# Minibinder mutations against a Ferrovibrio DUF2867 protein

The target was the DUF2867 domain-containing protein from Ferrovibrio, possibly a single domain of it.

Target sequence: MPHVAPAPPDPDCTAALPGCDFADAFSVVVTRQDIDPGAAMKLAFGTPPGWVNTLMATRNAVMGRLGYKAPRIQRGFPVLRAAPGMELSGLDDAHLDFRALVRVTPEGDGRSRITLTTAVRTHNRLGRVYLAVILPFHRVIVRNLLARMARQLEAAA

Starting binder: SDDEEEEELLEIAIELNQEQIDALERMIAEGAEDDPENRADDQRILAIQKEQQRALQDRLRRLRQ

In silico complex, binder last:
């Protein structure tokens, strides 16, 4: 598995969600240049493992009893802003707002570093409960999505 | 009421947390993670989730008494 490591949260992500309750970031290095951040975003979220799909479906069913409607992870998230080397996506809903930012930077020797920042702002007790429950597992999810993305990027090289 | 809302939130939290426990246990059993530090982190996360589950279940039981 590609090595996915914690990274400092990208300030452009947290600035897109003022007053966010949670932010973290993870990065992976791939042996490729000229990586489009939007393509990396689609690889990370567009081909999730089956267990992630099952978790999201269960989460949506449980949260839907209280009116929460999560996007399908396979469709990706709406793009809010794109610029050279970065893409910001996200959603707002009644319980929480979510932002994800992918940044691609050179790492030297034909390698690139891909950093995914996640930020969340909650609006009510259900949102806060949800965040607290999923927070430990969030690292497992992101680590797996980035590792799968990295393998796909290197295989296509 | 506050008690009815708390009971519903606890039920939701327990259900979400259990699904995450089950998923992480399946991942560990499949042995897909080859980085020793990440394997250790998975075990720590599982322990945290199980402790959270016990606390949530205990709180729900007390609320219903």
């Amino acid at each position: 598995m590609p090595h996915v490591a914690p990274a400092p949260p990208d300030p452009d992500c947290t600035a897109a969600l003022p007053g966010c309750d949670f932010a973290d970031a993870f990065s992976v290095v791939v042996t490729r240049q000229d990586i489009d951040p939007g393509a990396a975003m689609k690889l990370a979220f567009g081909t999730p493992p089956g267990w992630v799909n099952t978790l999201m479906a269960t989460r949506n069913a449980v949260m839907g009893r209280l009116g929460y409607k999560a996007p399908r992870i396979q469709r990706g998230f709406p793009v809010l802003r794109a610029a050279p080397g970065m893409e910001l996506s996200g959603l707002d809903d009644a319980h929480l707002d979510f932002r994800a930012l992918v940044r691609v930077t050179p790492e030297g020797d034909g390698r690139s570093r891909i950093t995914l920042t996640t930020a969340v702002r909650t609006h009510n007790r259900l949102g806060r409960v949800y965040l607290a429950v999923i927070l430990p597992f969030h690292r497992v999810i992101v680590r797996n999505l980035l590792a799968r993305m990295a393998r796909q990027l290197e295989a296509a090289a | 009421s506050d008690d009815e809302e708390e009971e519903e939130l606890l039920e939701i939290a327990i259900e979400l947390n259990q699904e995450q426990i089950d998923a992480l246990e399946r991942m560990i059993a499949e042995g897909a993670e080859d980085d020793p530090e990440n394997r250790a982190d998975d075990q720590r996360i599982l322990a945290i989730q199980k402790e959270q589950q016990r606390a949530l279940q205990d709180r729900l039981r007390r609320l219903r008494q």

All structures and binding outcomes here were predicted by computer, and none was measured.

## Contacts around the target's Arg125, Arg139 and Arg143

The first candidate put histidine in place of the binder's Met27, tyrosine in place of Glu33, glutamate in place of Asn38 and tyrosine in place of Ile45. Met27 had rested on the target's Trp51 and Val140, and Ile45 on its Pro136 and Val140. Glu33 had formed a salt bridge with the target's Arg143, which Asn38 also touched. Carrying these mutations, the binder was predicted to attach far less firmly. No reliable bound structure emerged. Polar groups may have suited the greasy Val140 patch poorly, and a bridging charge was gone, but no one mutation could be blamed.

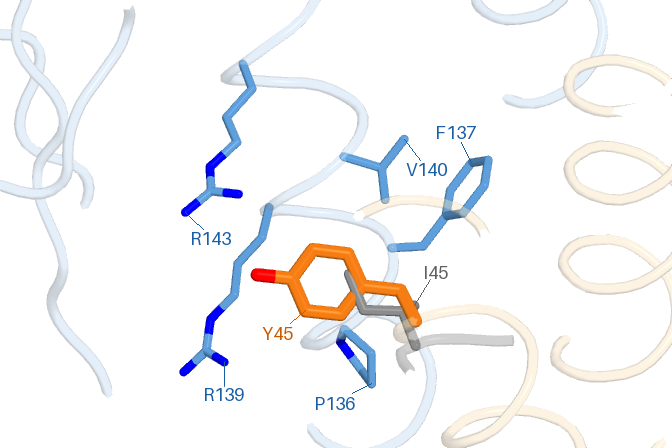
Tyrosine in place of Ile45 near the target's Pro136, Phe137 and Val140, with the old side chain gray, the new one orange and target residues blue. Only one of the repeated predictions is pictured each time, with dashes for its possible hydrogen bonds; the discussion ignores those that don't recur across predictions.

Next came aspartate in place of the binder's Glu6, arginine in place of Leu9, tyrosine in place of Asp41 and methionine in place of Gln52. On the target, Leu9 had lain against Arg125 and Leu126, and Asp41 had paired with Arg139 and Arg143. Glu6 had only grazed Arg125, as Gln52 had Ala132 and Pro136. Predicted binding with this set worsened, and the placement was uncertain. Adding a positive charge and removing a negative one, both beside target arginines, were plausible causes.

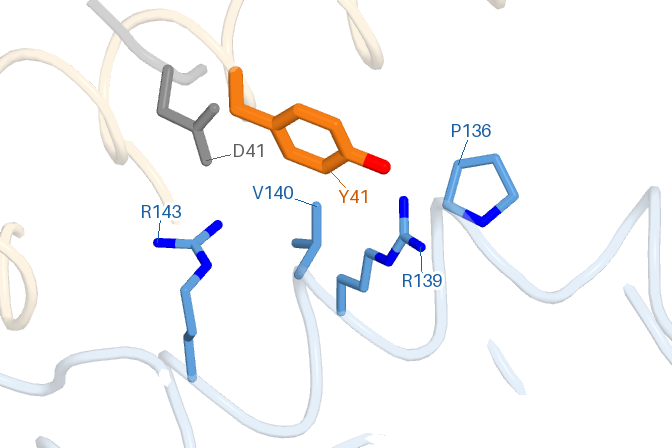
Tyrosine in place of Asp41, with the target's Arg139, Val140 and Arg143.

One candidate had only phenylalanine in place of the binder's Asp42, a helix 2 residue salt-bridged to the target's Arg143. Compared with the parent sequence, it was predicted to reduce affinity greatly. The model could not place it with confidence. A bulky, uncharged ring cannot replace a carboxylate in an ion pair, so the lost bridge, crowding or both probably mattered.

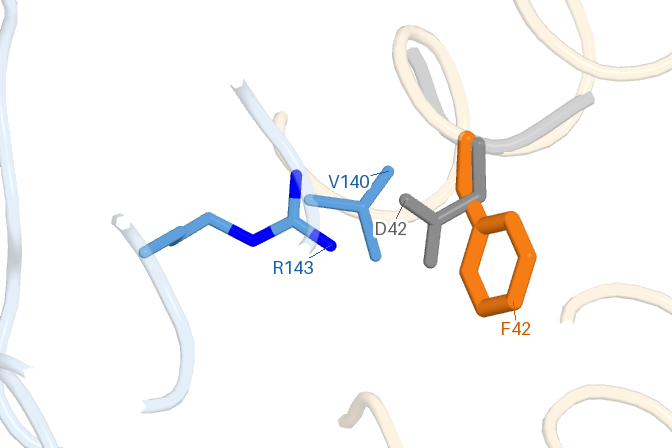
Phenylalanine in place of Asp42, laid onto the earlier design's pose beside the target's Val140 and Arg143.

## Helix 1 near the target's Trp51 and Thr58

Histidine was then put in place of the binder's Ala23, whose methyl group just reached the target's Phe137. When it went in, computed affinity fell sharply. Again there was no trustworthy complex to inspect. The polar ring may have been too large or too costly to bury in this hydrophobic spot.

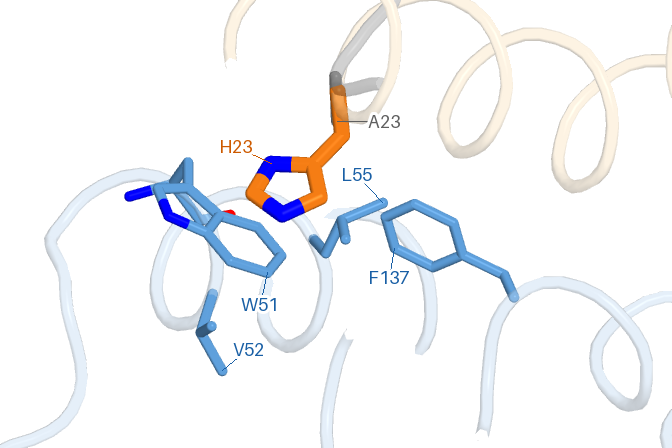
Histidine in place of Ala23, overlaid on the earlier design's pose near the target's Trp51, Leu55 and Phe137.

Alanine was tried in place of the binder's Glu19, which had leaned on the target's Thr58 without a salt bridge. Binding rose, per the model, and this candidate became the parent sequence. Ala19 still touched Thr58, and the neighboring binder residue Gln20 now reached the target's Leu55. Removing an unpaired charge may have let the helix settle more comfortably, and alanine also favors helices.

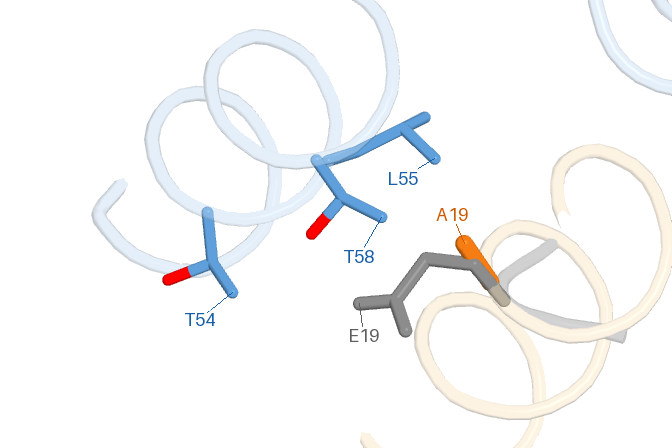
Alanine in place of Glu19, with the target's Thr54, Leu55 and Thr58.

On that background, valine went in place of the binder's Ala23, which now brushed the target's Trp51 and Phe137. Carrying valine, the binder was expected to attach much more firmly, and the mutation was carried forward. Val23 nestled against the target's Trp51, Leu55 and Phe137, although the binder's Ala19 lost its hold on Thr58. Taken with the histidine result, this suggested a small hydrophobic hollow that alanine underfilled and a compact branched side chain fitted.

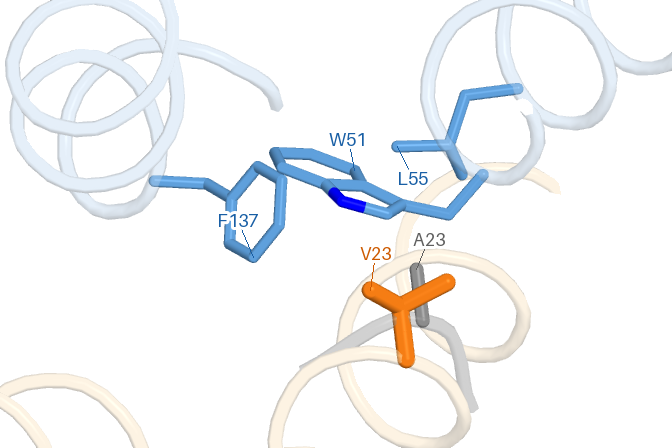
Valine in place of Ala23 among the target's Trp51, Leu55 and Phe137.

## Helix 1 along the target's Val62, Leu66 and Leu126

A combined candidate had aspartate in place of the binder's Glu6, methionine in place of Glu8, proline in place of Leu9 and glutamate in place of Asp34. On the target, Glu6 had skimmed Arg125, Glu8 had touched Leu66, Leu9 had covered Leu66, Arg125, Leu126 and Val129, and Asp34 had met Met1. Modelled binding with these mutations worsened greatly.

Three positions kept their contacts, but Pro9 only grazed the target's Arg125 and Val129, and the binder's Leu16 came away from Val62 and Met63. Proline was the likeliest cause, though it was not tested alone. It offers less nonpolar surface than leucine and lacks the backbone NH that a helix uses for hydrogen bonding.

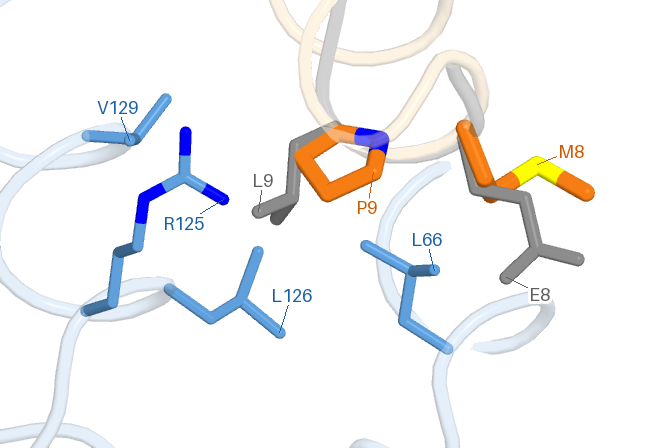
Proline in place of Leu9 and methionine in place of Glu8, with the target's Leu66, Arg125, Leu126 and Val129.

Another placed tryptophan in place of the binder's Glu8, valine in place of Ile12, tyrosine in place of Leu16 and isoleucine in place of Gln49. Glu8 had touched the target's Leu66, and Ile12 its Val62, Met63, Leu66 and Leu126. Leu16 had spanned the target's Thr58, Arg59, Val62 and Met63, while Gln49 had lightly met Phe137. Relative to the parent sequence, this set was predicted to reduce affinity.

Trp8 stayed on the target's Leu66, and Val12 kept only Val62 and Leu66. Tyr16 exchanged the target's Val62 and Met63 for Leu55, Tyr130, Val133 and Ile134. Ile49 met the target's Pro136, which the binder's Ile45 released, and Ala19 regained the target's Thr58. The larger ring at position 16 may have disturbed the fit despite its wider reach, but the mutations could not be separated.

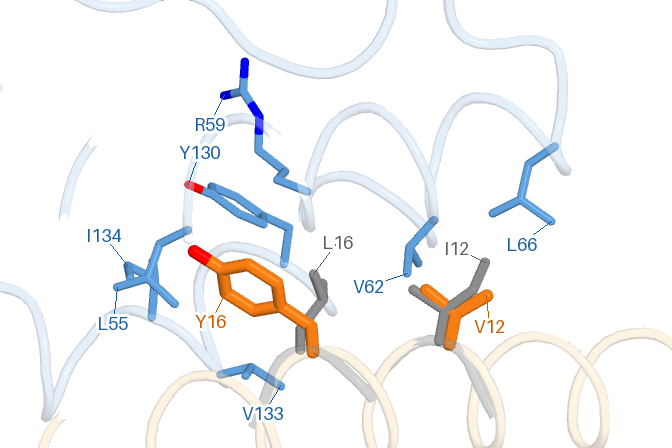
Tyrosine in place of Leu16 and valine in place of Ile12, with target residues including Arg59, Val62, Leu66 and Tyr130.

## The surface from the target's Phe137 to Arg143

Glutamate was put in place of the binder's Asp41, which in this parent sequence paired with the target's Arg139. With it in the binder, predicted affinity held, and the mutation was not kept. Glu41 bridged both Arg139 and Arg143. The extra pairing may have added little because the binder's Glu33 and Asp42 already engaged the target's Arg143.

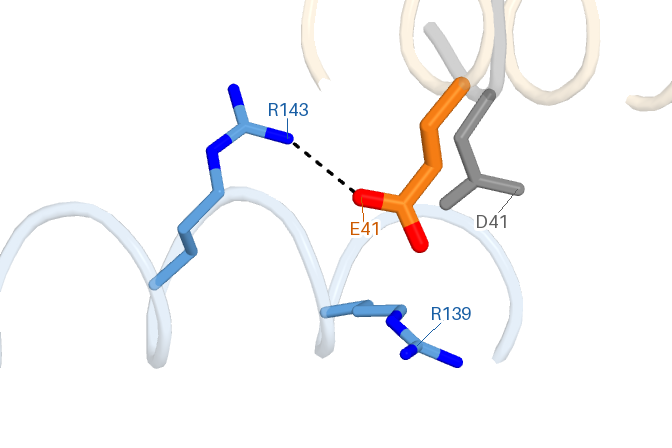
Glutamate in place of Asp41, with the target's Arg139 and Arg143.

Aspartate was tried in place of Glu33, the binder loop residue paired with the target's Arg143. Binding held steady, per the model, and the parent sequence stayed. Asp33 preserved the bridge and also touched the target's Met1. The loop could apparently present the same charge on a shorter side chain.

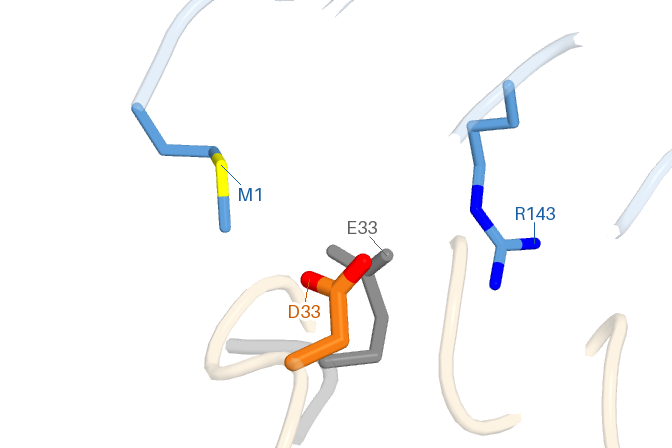
Aspartate in place of Glu33, with the target's Met1 and Arg143.

Isoleucine then went in place of the binder's Leu24, which sat against the target's Val140. Carrying this isomer, the binder was predicted to attach far less firmly. Ile24 lay on the target's Phe137 instead, as did the binder's Gln49, while Leu16 lost the target's Met63. Branching closer to the backbone may have shifted the helix, though these modest contact changes did not fully explain so large a drop.

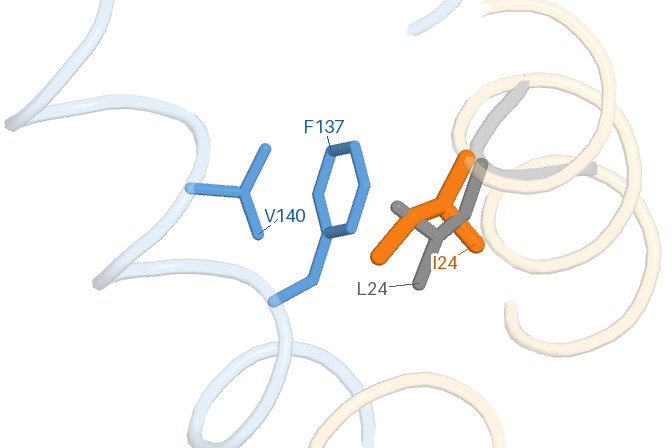
Isoleucine in place of Leu24, with the target's Phe137 and Val140.

## Both helices and the connecting loop

The next candidate combined valine in place of the binder's Glu8, methionine in place of Leu16, proline in place of Asp41 and methionine in place of Ile45. On the target, these had respectively engaged Leu66, the patch from Thr58 to Met63, Arg139 and Pro136. Computed binding with the combination worsened severely, leaving no dependable pose. Proline could both have distorted helix 2 and removed a salt bridge, although the other mutations may have contributed.

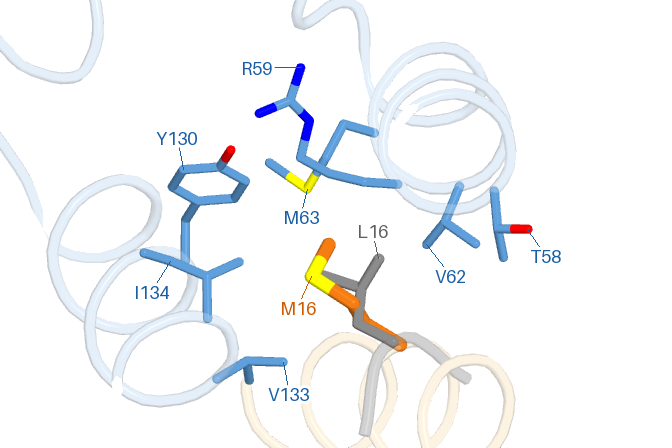
Methionine in place of Leu16, with target residues including Thr58, Arg59, Val62 and Met63.

A further set had aspartate in place of the binder's Glu33, tyrosine in place of Asn38, glutamate in place of Asp41 and methionine in place of Gln49. Glu33 and Asn38 had contacted the target's Arg143, Asp41 its Arg139, and Gln49, faintly, its Phe137. Compared with the parent sequence, the set was predicted to preserve affinity, and it was not adopted.

Tyr38 touched the target's Met1 and Arg143 and hydrogen-bonded to the backbone of Pro2 and Val4. Glu41 bridged both target arginines and Met49 rested on Phe137, but Asp33 only skimmed Met1 and Arg143. Gains may have offset that lost bridge, or simply been worth little.

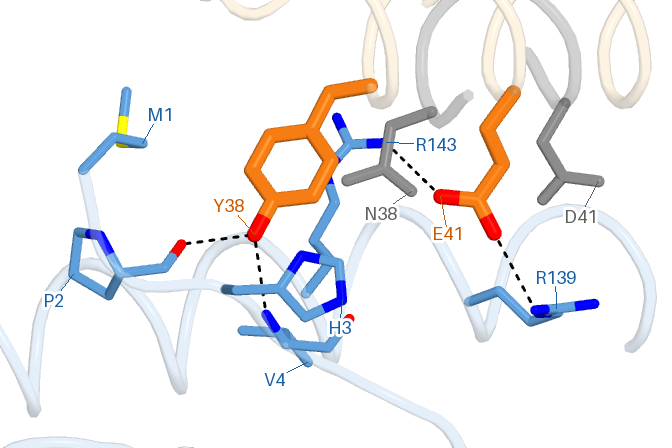
Tyrosine in place of Asn38 and glutamate in place of Asp41, with the target's Met1 to Val4, Arg139 and Arg143.

Tryptophan alone was put in place of the binder's Leu9, which lay against the target's Leu66, Arg125, Leu126 and Val129. When it went in, modelled affinity fell. Trp9 retained only Arg125 and Val129. The binder's Ile12 lost the target's Leu126, and Leu16 traded Met63 for Tyr130. The broad ring probably could not sit where leucine had, loosening the neighboring packing.

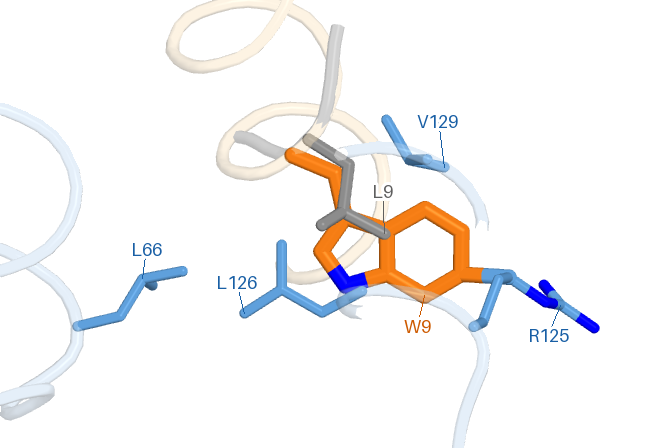
Tryptophan in place of Leu9, with the target's Leu66, Arg125, Leu126 and Val129.

Valine in place of the binder's Ile12 was tried with glutamate in place of Arg26, glutamate in place of Ala32 and tyrosine in place of Leu56. Ile12 had touched the target's Val62, Met63, Leu66 and Leu126, and Arg26 had brushed its Trp51. Ala32 and Leu56 had made no lasting contact. Binding rose, per the model, and all these mutations entered the parent sequence.

Tyr56 now reached the target's Val133, Val12 kept only Val62 and Leu66, and neither glutamate held a steady contact. The new aromatic contact or the more negative charge near an arginine-rich surface could have helped. No mutation was isolated, and Val12 had also appeared in a candidate predicted to bind more weakly.

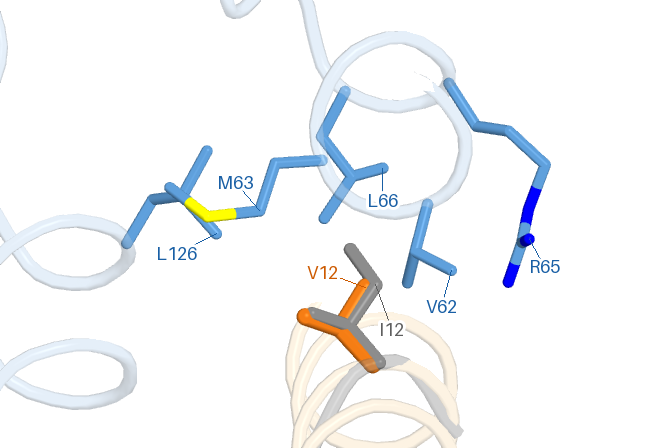
Valine in place of Ile12, with the target's Val62, Met63, Leu66 and Leu126.

Tryptophan went in place of the binder's Asp35, a loop residue in slight contact with the target's His3. Carrying it, the binder was expected to attach about as firmly, and the parent sequence was retained. Trp35 lay on the target's Pro2 and His3. Trp35 and the binder's Asp34 hydrogen-bonded to the target's Met1 backbone, and Asn38 did so to the target's Val4 backbone. That terminal stretch may have been too mobile to reward extra contacts.

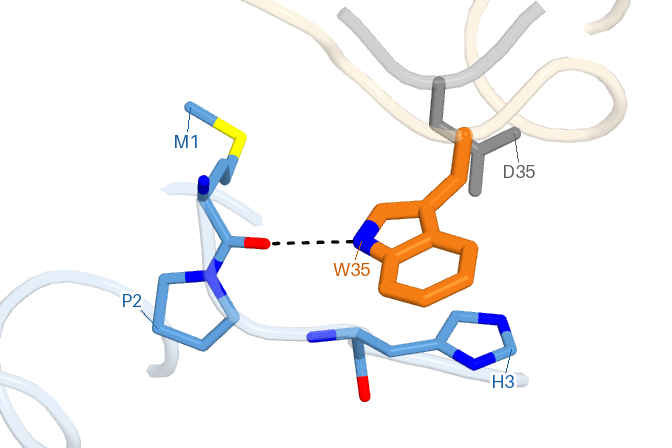
Tryptophan in place of Asp35, with the target's Met1, Pro2 and His3.

## The whole interface

The best design carried Val12, Ala19, Val23, Glu26, Glu32 and Tyr56. It was predicted to bind far better than the starting binder, with a confidently modelled interface.

Final binder: SDDEEEEELLEVAIELNQAQIDVLEEMIAEGEEDDPENRADDQRILAIQKEQQRAYQDRLRRLRQ

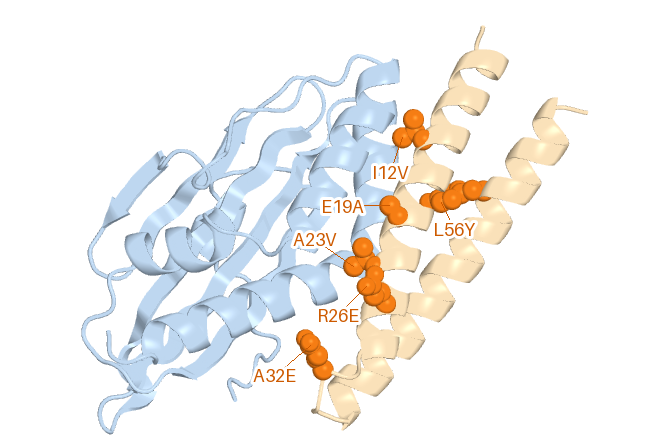
The final complex, with the target pale blue, the binder pale orange and side chains that differ from the start as orange spheres.

The predictions favored a closely fitted nonpolar face on helix 1. Its clearest features were leucine at binder position 9 against the target's Leu126 and Val129, valine at 23 among Trp51, Leu55 and Phe137, and leucine at 24 on Val140. Alanine was preferred to glutamate at binder position 19. The binder's Val12, Leu16, Met27, Ile45, Ile48 and Tyr56 extended the packing, and Gln20 hydrogen-bonded to the target's Val133 backbone, but none of these was tested alone.

The predictions also favored keeping acidic side chains opposite the target's arginines, with the best evidence for the binder's Asp42 at Arg143. Either acid served at binder positions 33 and 41, while Glu5 and Glu15 paired with the target's Arg125 and Arg65.

They argued against tryptophan at binder position 9, histidine at 23, isoleucine at 24, phenylalanine at 42 and, less directly, proline in either helix. Extra contacts with the target's N-terminus brought no predicted gain, so the shape of the nonpolar face appeared to matter more than how much of the target the binder touched.